A minibinder against an actinomycete MSMEG_0570 family protein

The starting design is a helical minibinder of 69 residues that lays its first helix across an MSMEG_0570 family protein from Actinomycetes, with its third helix alongside. The structures are computed, and every effect described rests on a prediction of the interface, not on a measurement.

The target, possibly one domain of the full protein: MPEMTFVVRWPDGATQNCYSPSLVMHDHLRAGDDYSVADFCQRCTTALREAAERVRAKYGFACTSAAATIDEITGTAQRFESDARVHIVDMYPPLPATPNSQAAS

The starting binder: DNYSQREIYRAFFSIVLEHLDAIDEHGEIEEVKRLFLRKFERFYEKYRDYMSEELYRMLMRVMEVIRSN

Modelled complex:
């Protein structure tokens, strides 16, 4: 299953199951880490817009599933201060069994 | 209706992005083309009676692009 779910805990303790149509979120988030609300939103929108742009460049249409997740996350984030903390509870599935750093950065 | 439109669109874009990842990793080789044409054909068979006109057009576009390469 190439789709993924990432579960986050918002500053008020509520959890949210977020959807991505690809594993791209692994390039931007790590399970167990904390991010400010502003940083979390920027990471998610960057990742999902990258996925959407790949789709547009190759096939010429919008990636509506990525856009929906951006809307959900940014909508929820408006309830909190930008420097409040978001915790990444889980990211499923984990990265496939390939080297995480094939080339030195 | 056995499937929500959200579920169908999620399934579609998951295959699309998996295909793009395979291209990035392996290139546009025949093995990748055959695999993903099969995945999209199975997607069509499963969802054909439930998909929107918009989604059908996107599916046809993707398969056309794959076949043209």
């Amino acid at each position: 299953m190439p789709e993924m779910t990432f579960v986050v805990r918002w500053p008020d303790g509520a959890t949210q199951n977020c959807y991505s149509p690809s594993l791209v979120m692994h390039d931007h988030l790590r399970a167990g880490d904390d991010y400010s609300v502003a940083d979390f939103c920027q990471r998610c929108t960057t990742a999902l817009r990258e996925a959407a742009e790949r789709v547009r460049a190759k096939y010429g249409f919008a990636c509506t599933s990525a856009a929906a997740t951006i809307d959900e996350i940014t909508g929820t984030a408006q309830r909190f201060e930008s420097d409040a903390r978001v915790h990444i509870v889980d990211m499923y599935p984990p990265l496939p069994a390939t080297p995480n750093s094939q080339a030195a950065s | 209706d056995n499937y929500s439109q959200r579920e169908i669109y999620r399934a579609f874009f998951s295959i699309v992005l998996e295909h793009l990842d395979a291209i990035d990793e392996h290139g546009e080789i025949e093995e990748v083309k055959r695999l993903f044409l099969r995945k999209f054909e199975r997607f069509y068979e499963k969802y054909r009676d439930y998909m929107s006109e918009e989604l059908y057009r996107m599916l046809m576009r993707v398969m056309e692009v794959i076949r043209s390469n």

On helix 1, the binder's Phe13 lies along target residues Phe61 to Ser65, while Leu17 meets target Pro21, Ser22, Ala51 and Val55. Binder Leu20 rests on the target helix carrying Arg54 and Lys58, both of which form salt bridges with acidic binder residues. Helix 3 covers target Tyr59 and Phe61. Each round makes substitutions in the best binder so far, called the reference.

Round 1 is M58V, which would probably compromise binding. Both side chains touch target Phe61 from helix 3, but with valine the binder's Arg61 loses its contact with that ring. A short, branched residue may support the local packing less well.

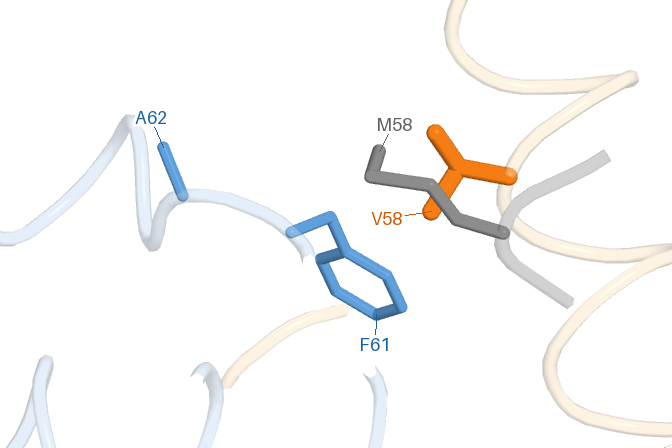
M58V beside target Phe61 and Ala62, with the old side chain gray, the new one orange and target residues blue. Throughout, dashed lines are the polar contacts of just the one model drawn; the text follows the consensus of the predictions, so the two can differ.

In the F13N+V65T variant of round 2, predicted recognition of the target is far poorer than in the reference. Asn13 hydrogen bonds to target Thr64 and Ser65, but of the ring's broad packing only the contact with Cys63 survives. Binder Thr65 still touches target Tyr59. The missing ring is the likelier cause, although the pair cannot be separated here.

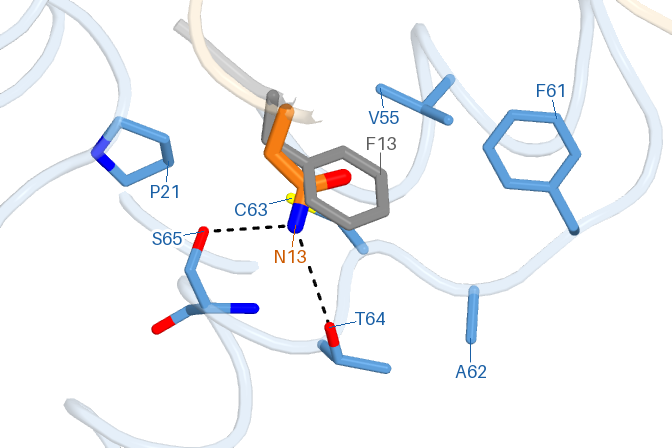
F13N with target Pro21, Val55 and Phe61 through Ser65.

If L17S, round 3, is tested, it should come out behind the reference. Serine hydrogen bonds to the backbone of target Pro21 and stays against Ser22, but no longer reaches Ala51 or Val55. The polar bond apparently does not repay the loss of hydrophobic cover.

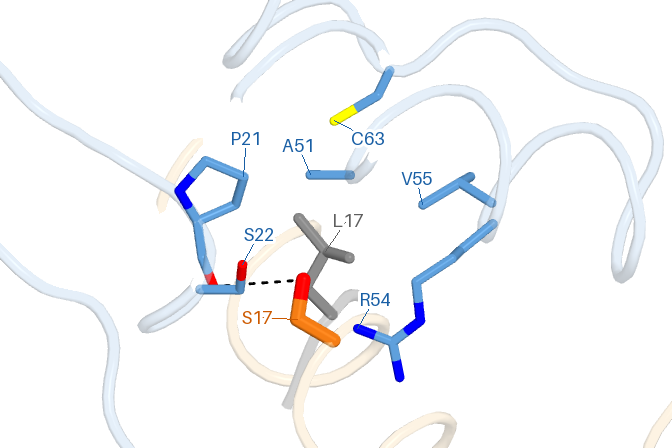
L17S among target Pro21, Ser22, Ala51 and Val55.

Round 4 makes F13V, and binding would probably be severely compromised. Valine only grazes target Pro21, Cys63 and Ser65, and binder Arg61 comes off target Phe61. Binder Tyr9 picks up contacts with target Thr64 and Ser65 without rescuing the design. This single substitution suggests that position 13 needs a ring's reach as well as its hydrophobicity.

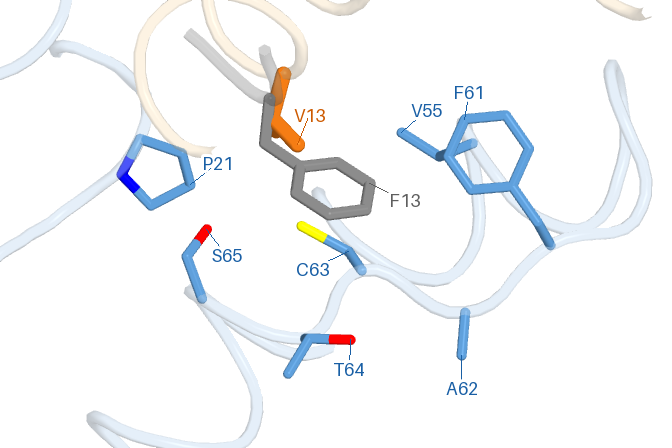
F13V with target Pro21 and the stretch from Phe61 to Ser65.

With R10N+L17Y in round 5, predicted recognition improves over the reference. Tyr17 keeps all of leucine's partners, adds target Pro2 and Cys63, and hydrogen bonds to the backbone of Ala51. Asn10 preserves arginine's packing and backbone hydrogen bond with target Tyr19 and adds bonds to Ser65. Fuller packing and better polar pairing could both contribute, and both substitutions are carried forward.

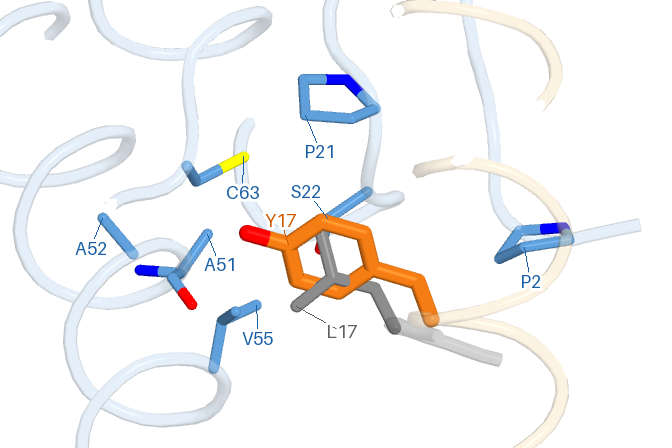
L17Y among target Pro2, Pro21, Ser22, Ala51, Val55 and Cys63.

Round 6, Y17F+M58N, should come out ahead of that new reference if tested. Phe17 retains tyrosine's packing without the bond to target Ala51, so the hydroxyl looks dispensable, perhaps because burying it costs as much as the bond returns. Asn58 touches target Phe61, as methionine did. The contacts do not show which substitution brings the gain, and both are kept.

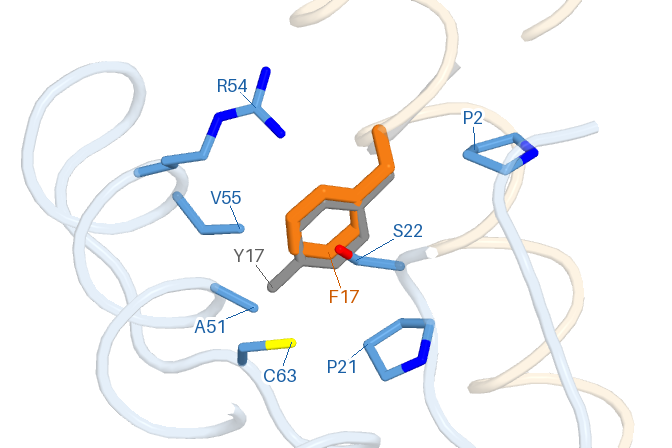
Y17F with target Pro2, Pro21, Ser22, Ala51, Val55 and Cys63.

If F12W+N58R were made, as in round 7, binding would probably suffer badly. Both larger side chains still meet target Phe61, and Arg58 adds a hydrogen bond to the backbone of target Ala62. However, binder Arg6, Tyr9 and Arg61 lose their packing against target Ala68, Thr64 and Phe61, respectively. Extra bulk around that target ring may shift how the binder sits.

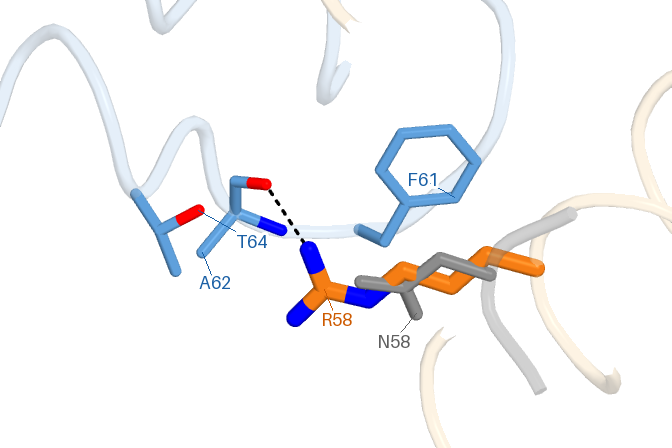
N58R beside target Phe61, Ala62 and Thr64.

In round 8, the L20F+E54Y variant is predicted to recognize the target less well than the reference. Phe20 reaches the same target residues as leucine, namely Arg54, Val55, Lys58 and Tyr59. Binder Tyr54, replacing a glutamate with no stable contact, merely brushes the surface. Binder Ser14 gains hydrogen bonds, but Val16 leaves target Tyr59 and Phe17 leaves target Pro2, so the added rings seem to disturb existing packing.

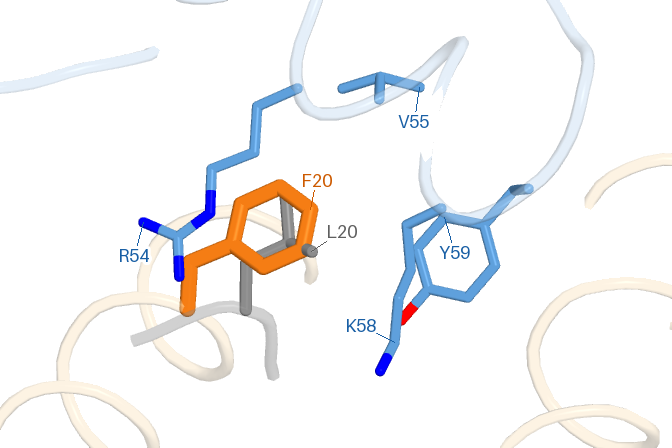
L20F against target Arg54, Val55, Lys58 and Tyr59.

Round 9 tries F13W, which is expected to fall far behind the reference. Tryptophan keeps most of phenylalanine's partners but loses target Thr64. Further along the helix, binder Tyr9 gives up its backbone hydrogen bond to target Ser65, and Arg6 its contact with target Ala68. The site appears to limit ring size or shape.

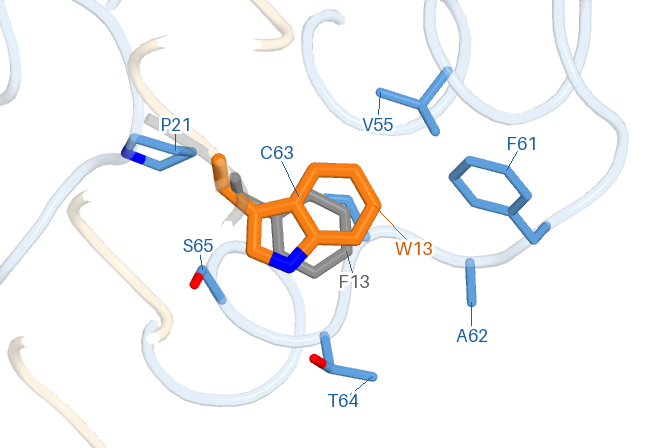
F13W with target Val55 and Phe61 through Ser65.

With R6K+R61Q, round 10, binding would probably be about unchanged. Lys6 maintains the salt bridge to target Glu72, though not the contact with Ala68. Gln61, like arginine, lies against target Phe61 and bonds to the backbone of Tyr59. Each replacement seems to do its predecessor's main job, and neither is adopted.

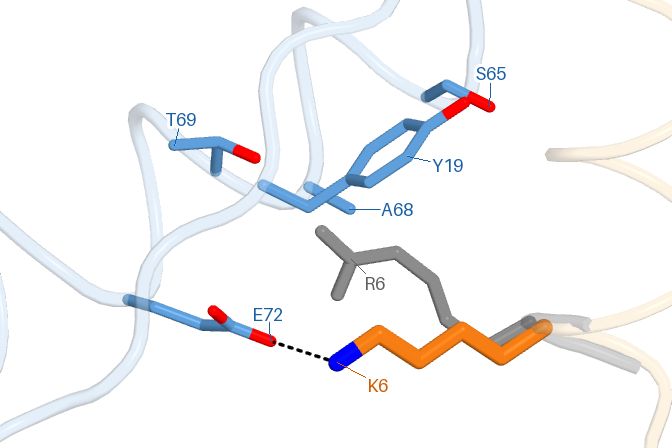
R6K near target Ala68, Thr69 and Glu72.

In the F17H variant of round 11, modelled recognition is far poorer than in the reference. Histidine still touches target Pro21, Ser22, Ala51 and Val55, but lets go of Pro2 and Cys63. Its smaller, polar ring is probably costly to bury on this largely nonpolar patch, so aromaticity alone does not appear sufficient.

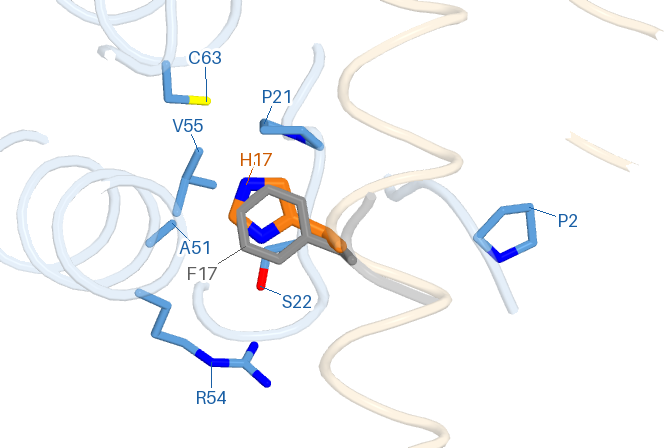
F17H among target Pro2, Pro21, Ser22, Ala51, Val55 and Cys63.

If N10R+F13Y is tested, as round 12 models it, it should come out level with the reference. Tyr13 keeps most of phenylalanine's packing and adds a hydrogen bond to the backbone of target Ala62. Arg10 stays against target Tyr19 but lacks asparagine's hydrogen bonds. Tyrosine looks tolerated at position 13, although a gain at one site could hide a loss at the other. The reference stands.

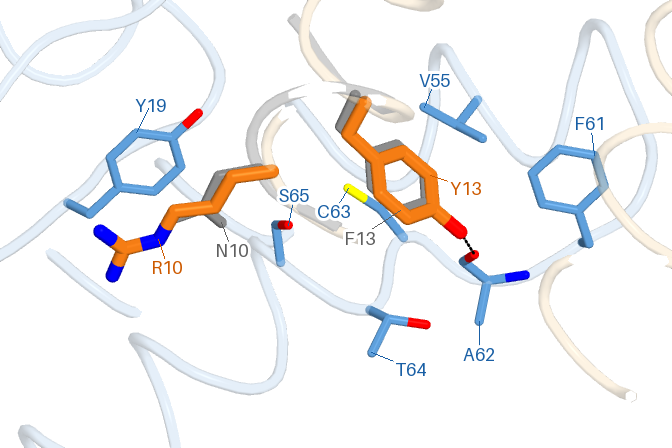
N10R+F13Y with target Tyr19, Val55 and Phe61 through Ser65.

Round 13 makes Y9R, which would probably improve binding. Tyrosine touched target Thr64 and made a backbone hydrogen bond to Ser65, whereas arginine packs against both. Its long, flexible chain may follow this polar edge more comfortably, but no new salt bridge appears, and the contacts explain the gain only in part. Arg9 joins the reference.

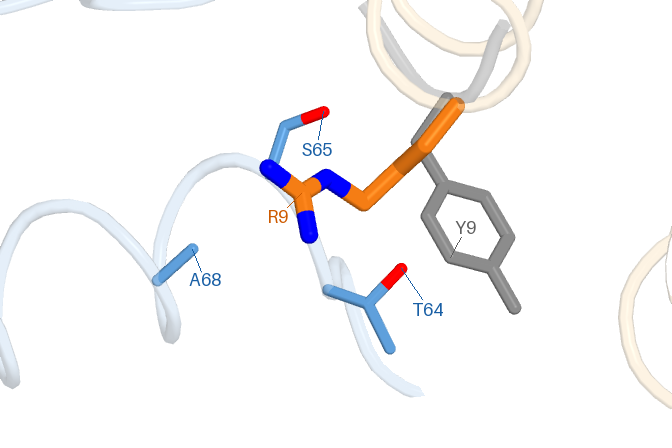
Y9R beside target Thr64, Ser65 and Ala68.

For F12P+N58F in round 14, predicted recognition is much poorer than in the reference. Phe58 keeps asparagine's contact with target Phe61, but both Pro12 and neighboring Phe13 come away from that ring. Binder Arg9 also loses target Thr64, and Asn10 its backbone bond to target Tyr19. Proline lacks the amide hydrogen a helix relies on, so distortion of helix 1 is plausible, though Phe58 may contribute.

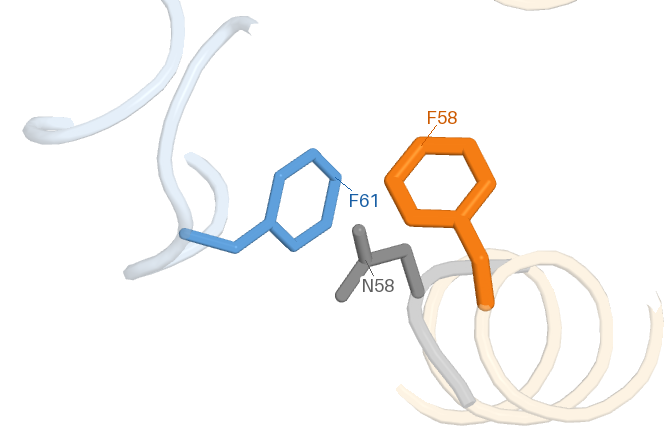
N58F next to target Phe61.

Round 15, N58M+V62A, should finish about even with the reference if tested. Met58 touches target Phe61 as asparagine does, and the smaller binder Ala62 still reaches target Tyr59 and Phe61. This part of helix 3 seems to allow some latitude, and Asn58 does not look essential. Neither substitution is kept.

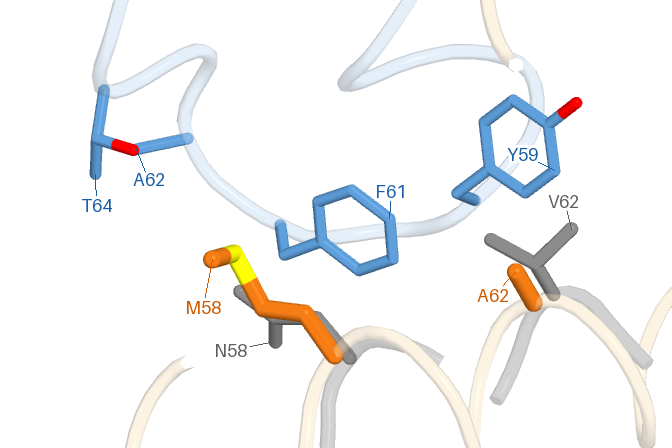
N58M+V62A with target Tyr59, Phe61, Ala62 and Thr64.

If I15V+I23F were made, as in round 16, binding would probably be little affected. Binder position 15 has no lasting target contact with either side chain, and Phe23 leans on target Lys58 just as isoleucine does. The ring finds no new partner, and the reference is unchanged.

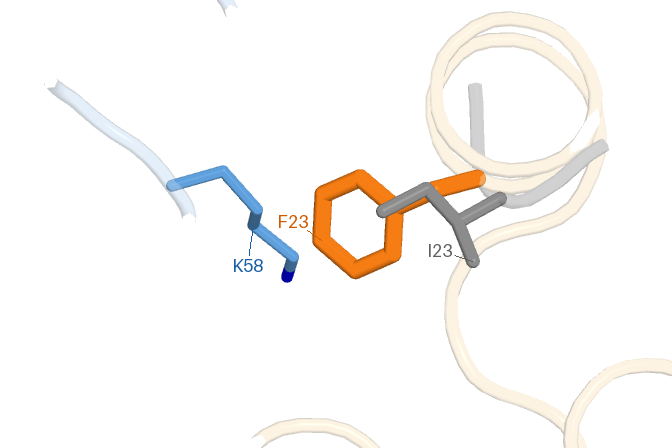
I23F next to target Lys58.

In the L20P variant of round 17, computed recognition is far poorer than in the reference. Leucine sat against target Arg54, Val55, Lys58 and Tyr59, but with proline the binder cannot be placed reliably, so there are no new contacts to read. Proline probably both removes that packing and disrupts the main binding helix.

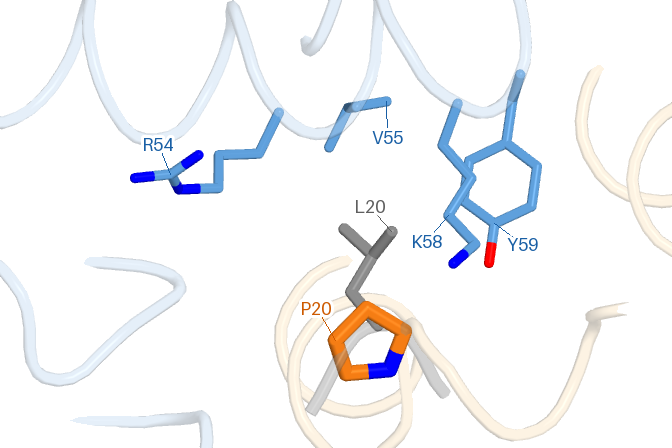
L20P with target Arg54, Val55, Lys58 and Tyr59.

Round 18 brings N10Y+E28Y, which is expected to trail the reference. Tyr10 lies against target Tyr19 and Ser65 without asparagine's hydrogen bonds. In the binder's loop, Tyr28 replaces the salt bridge to target Lys58 with a hydrogen bond. Both sites give up a well-matched polar interaction, and either could account for the decline.

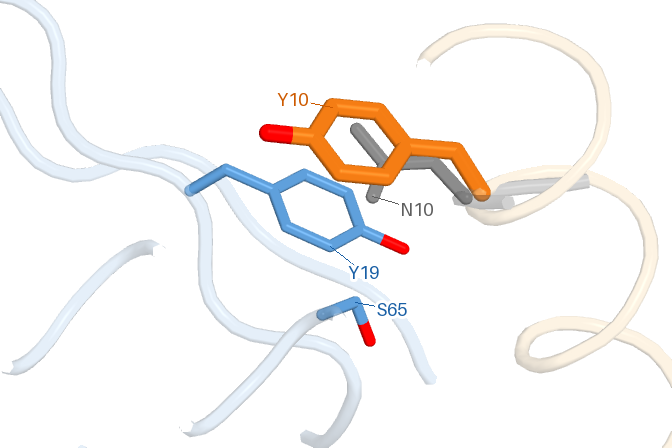
N10Y beside target Tyr19 and Ser65.

With F13Q+D21Q in round 19, binding would probably be greatly compromised. Gln13 holds on to target Cys63 and Ser65 but loses Phe61 and Thr64. Gln21 forfeits the salt bridge to target Arg54 and only skims Pro2, while binder Leu20 slips off target Val55. Losing the ring could be enough, judging by F13V, but the lost charge may add to it.

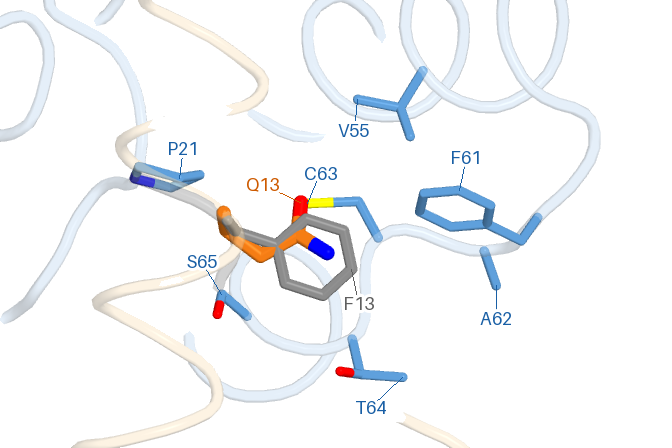
F13Q with target Pro21, Val55 and Phe61 through Ser65.

The best design overall is the reference from round 13. It carries Y9R+R10N+L17F+M58N relative to the start, is predicted to bind far better, and has a confidently modelled interface.

Its sequence: DNYSQREIRNAFFSIVFEHLDAIDEHGEIEEVKRLFLRKFERFYEKYRDYMSEELYRNLMRVMEVIRSN

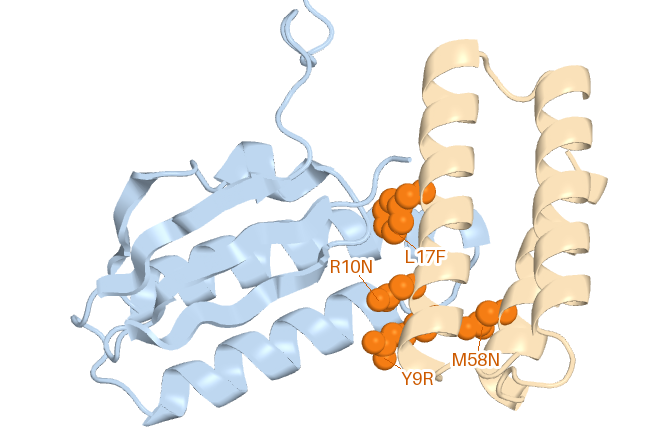
The final complex, with the target pale blue, the binder pale orange and the side chains that differ from the start as orange spheres.

Against this target, the predictions favor an unbroken helix presenting six-membered aromatic rings at binder positions 13 and 17. At 13, along target Phe61 to Ser65, phenylalanine works and tyrosine appears tolerated, while valine, tryptophan and the variants carrying amides fare far worse. At 17, phenylalanine spans the patch from target Pro2 and Pro21 to Val55 and Cys63, which serine and histidine serve poorly. Leucine at 20 continues this hydrophobic face onto the target helix.

Around that core, the favored design has Arg9 against target Thr64 and Ser65, and Asn10 hydrogen bonding to target Tyr19 and Ser65. It places a positive charge at position 6 opposite target Glu72, and acids at 21, 24 and 28 opposite target Arg54 and Lys58, though no round isolates the value of those salt bridges. Helix 3 covers target Tyr59 and Phe61 and accepts several side chains in doing so. The predictions argue against valine at binder position 58, enlarging positions 12 and 58 together, proline in helix 1, and trading core packing for hydrogen bonds.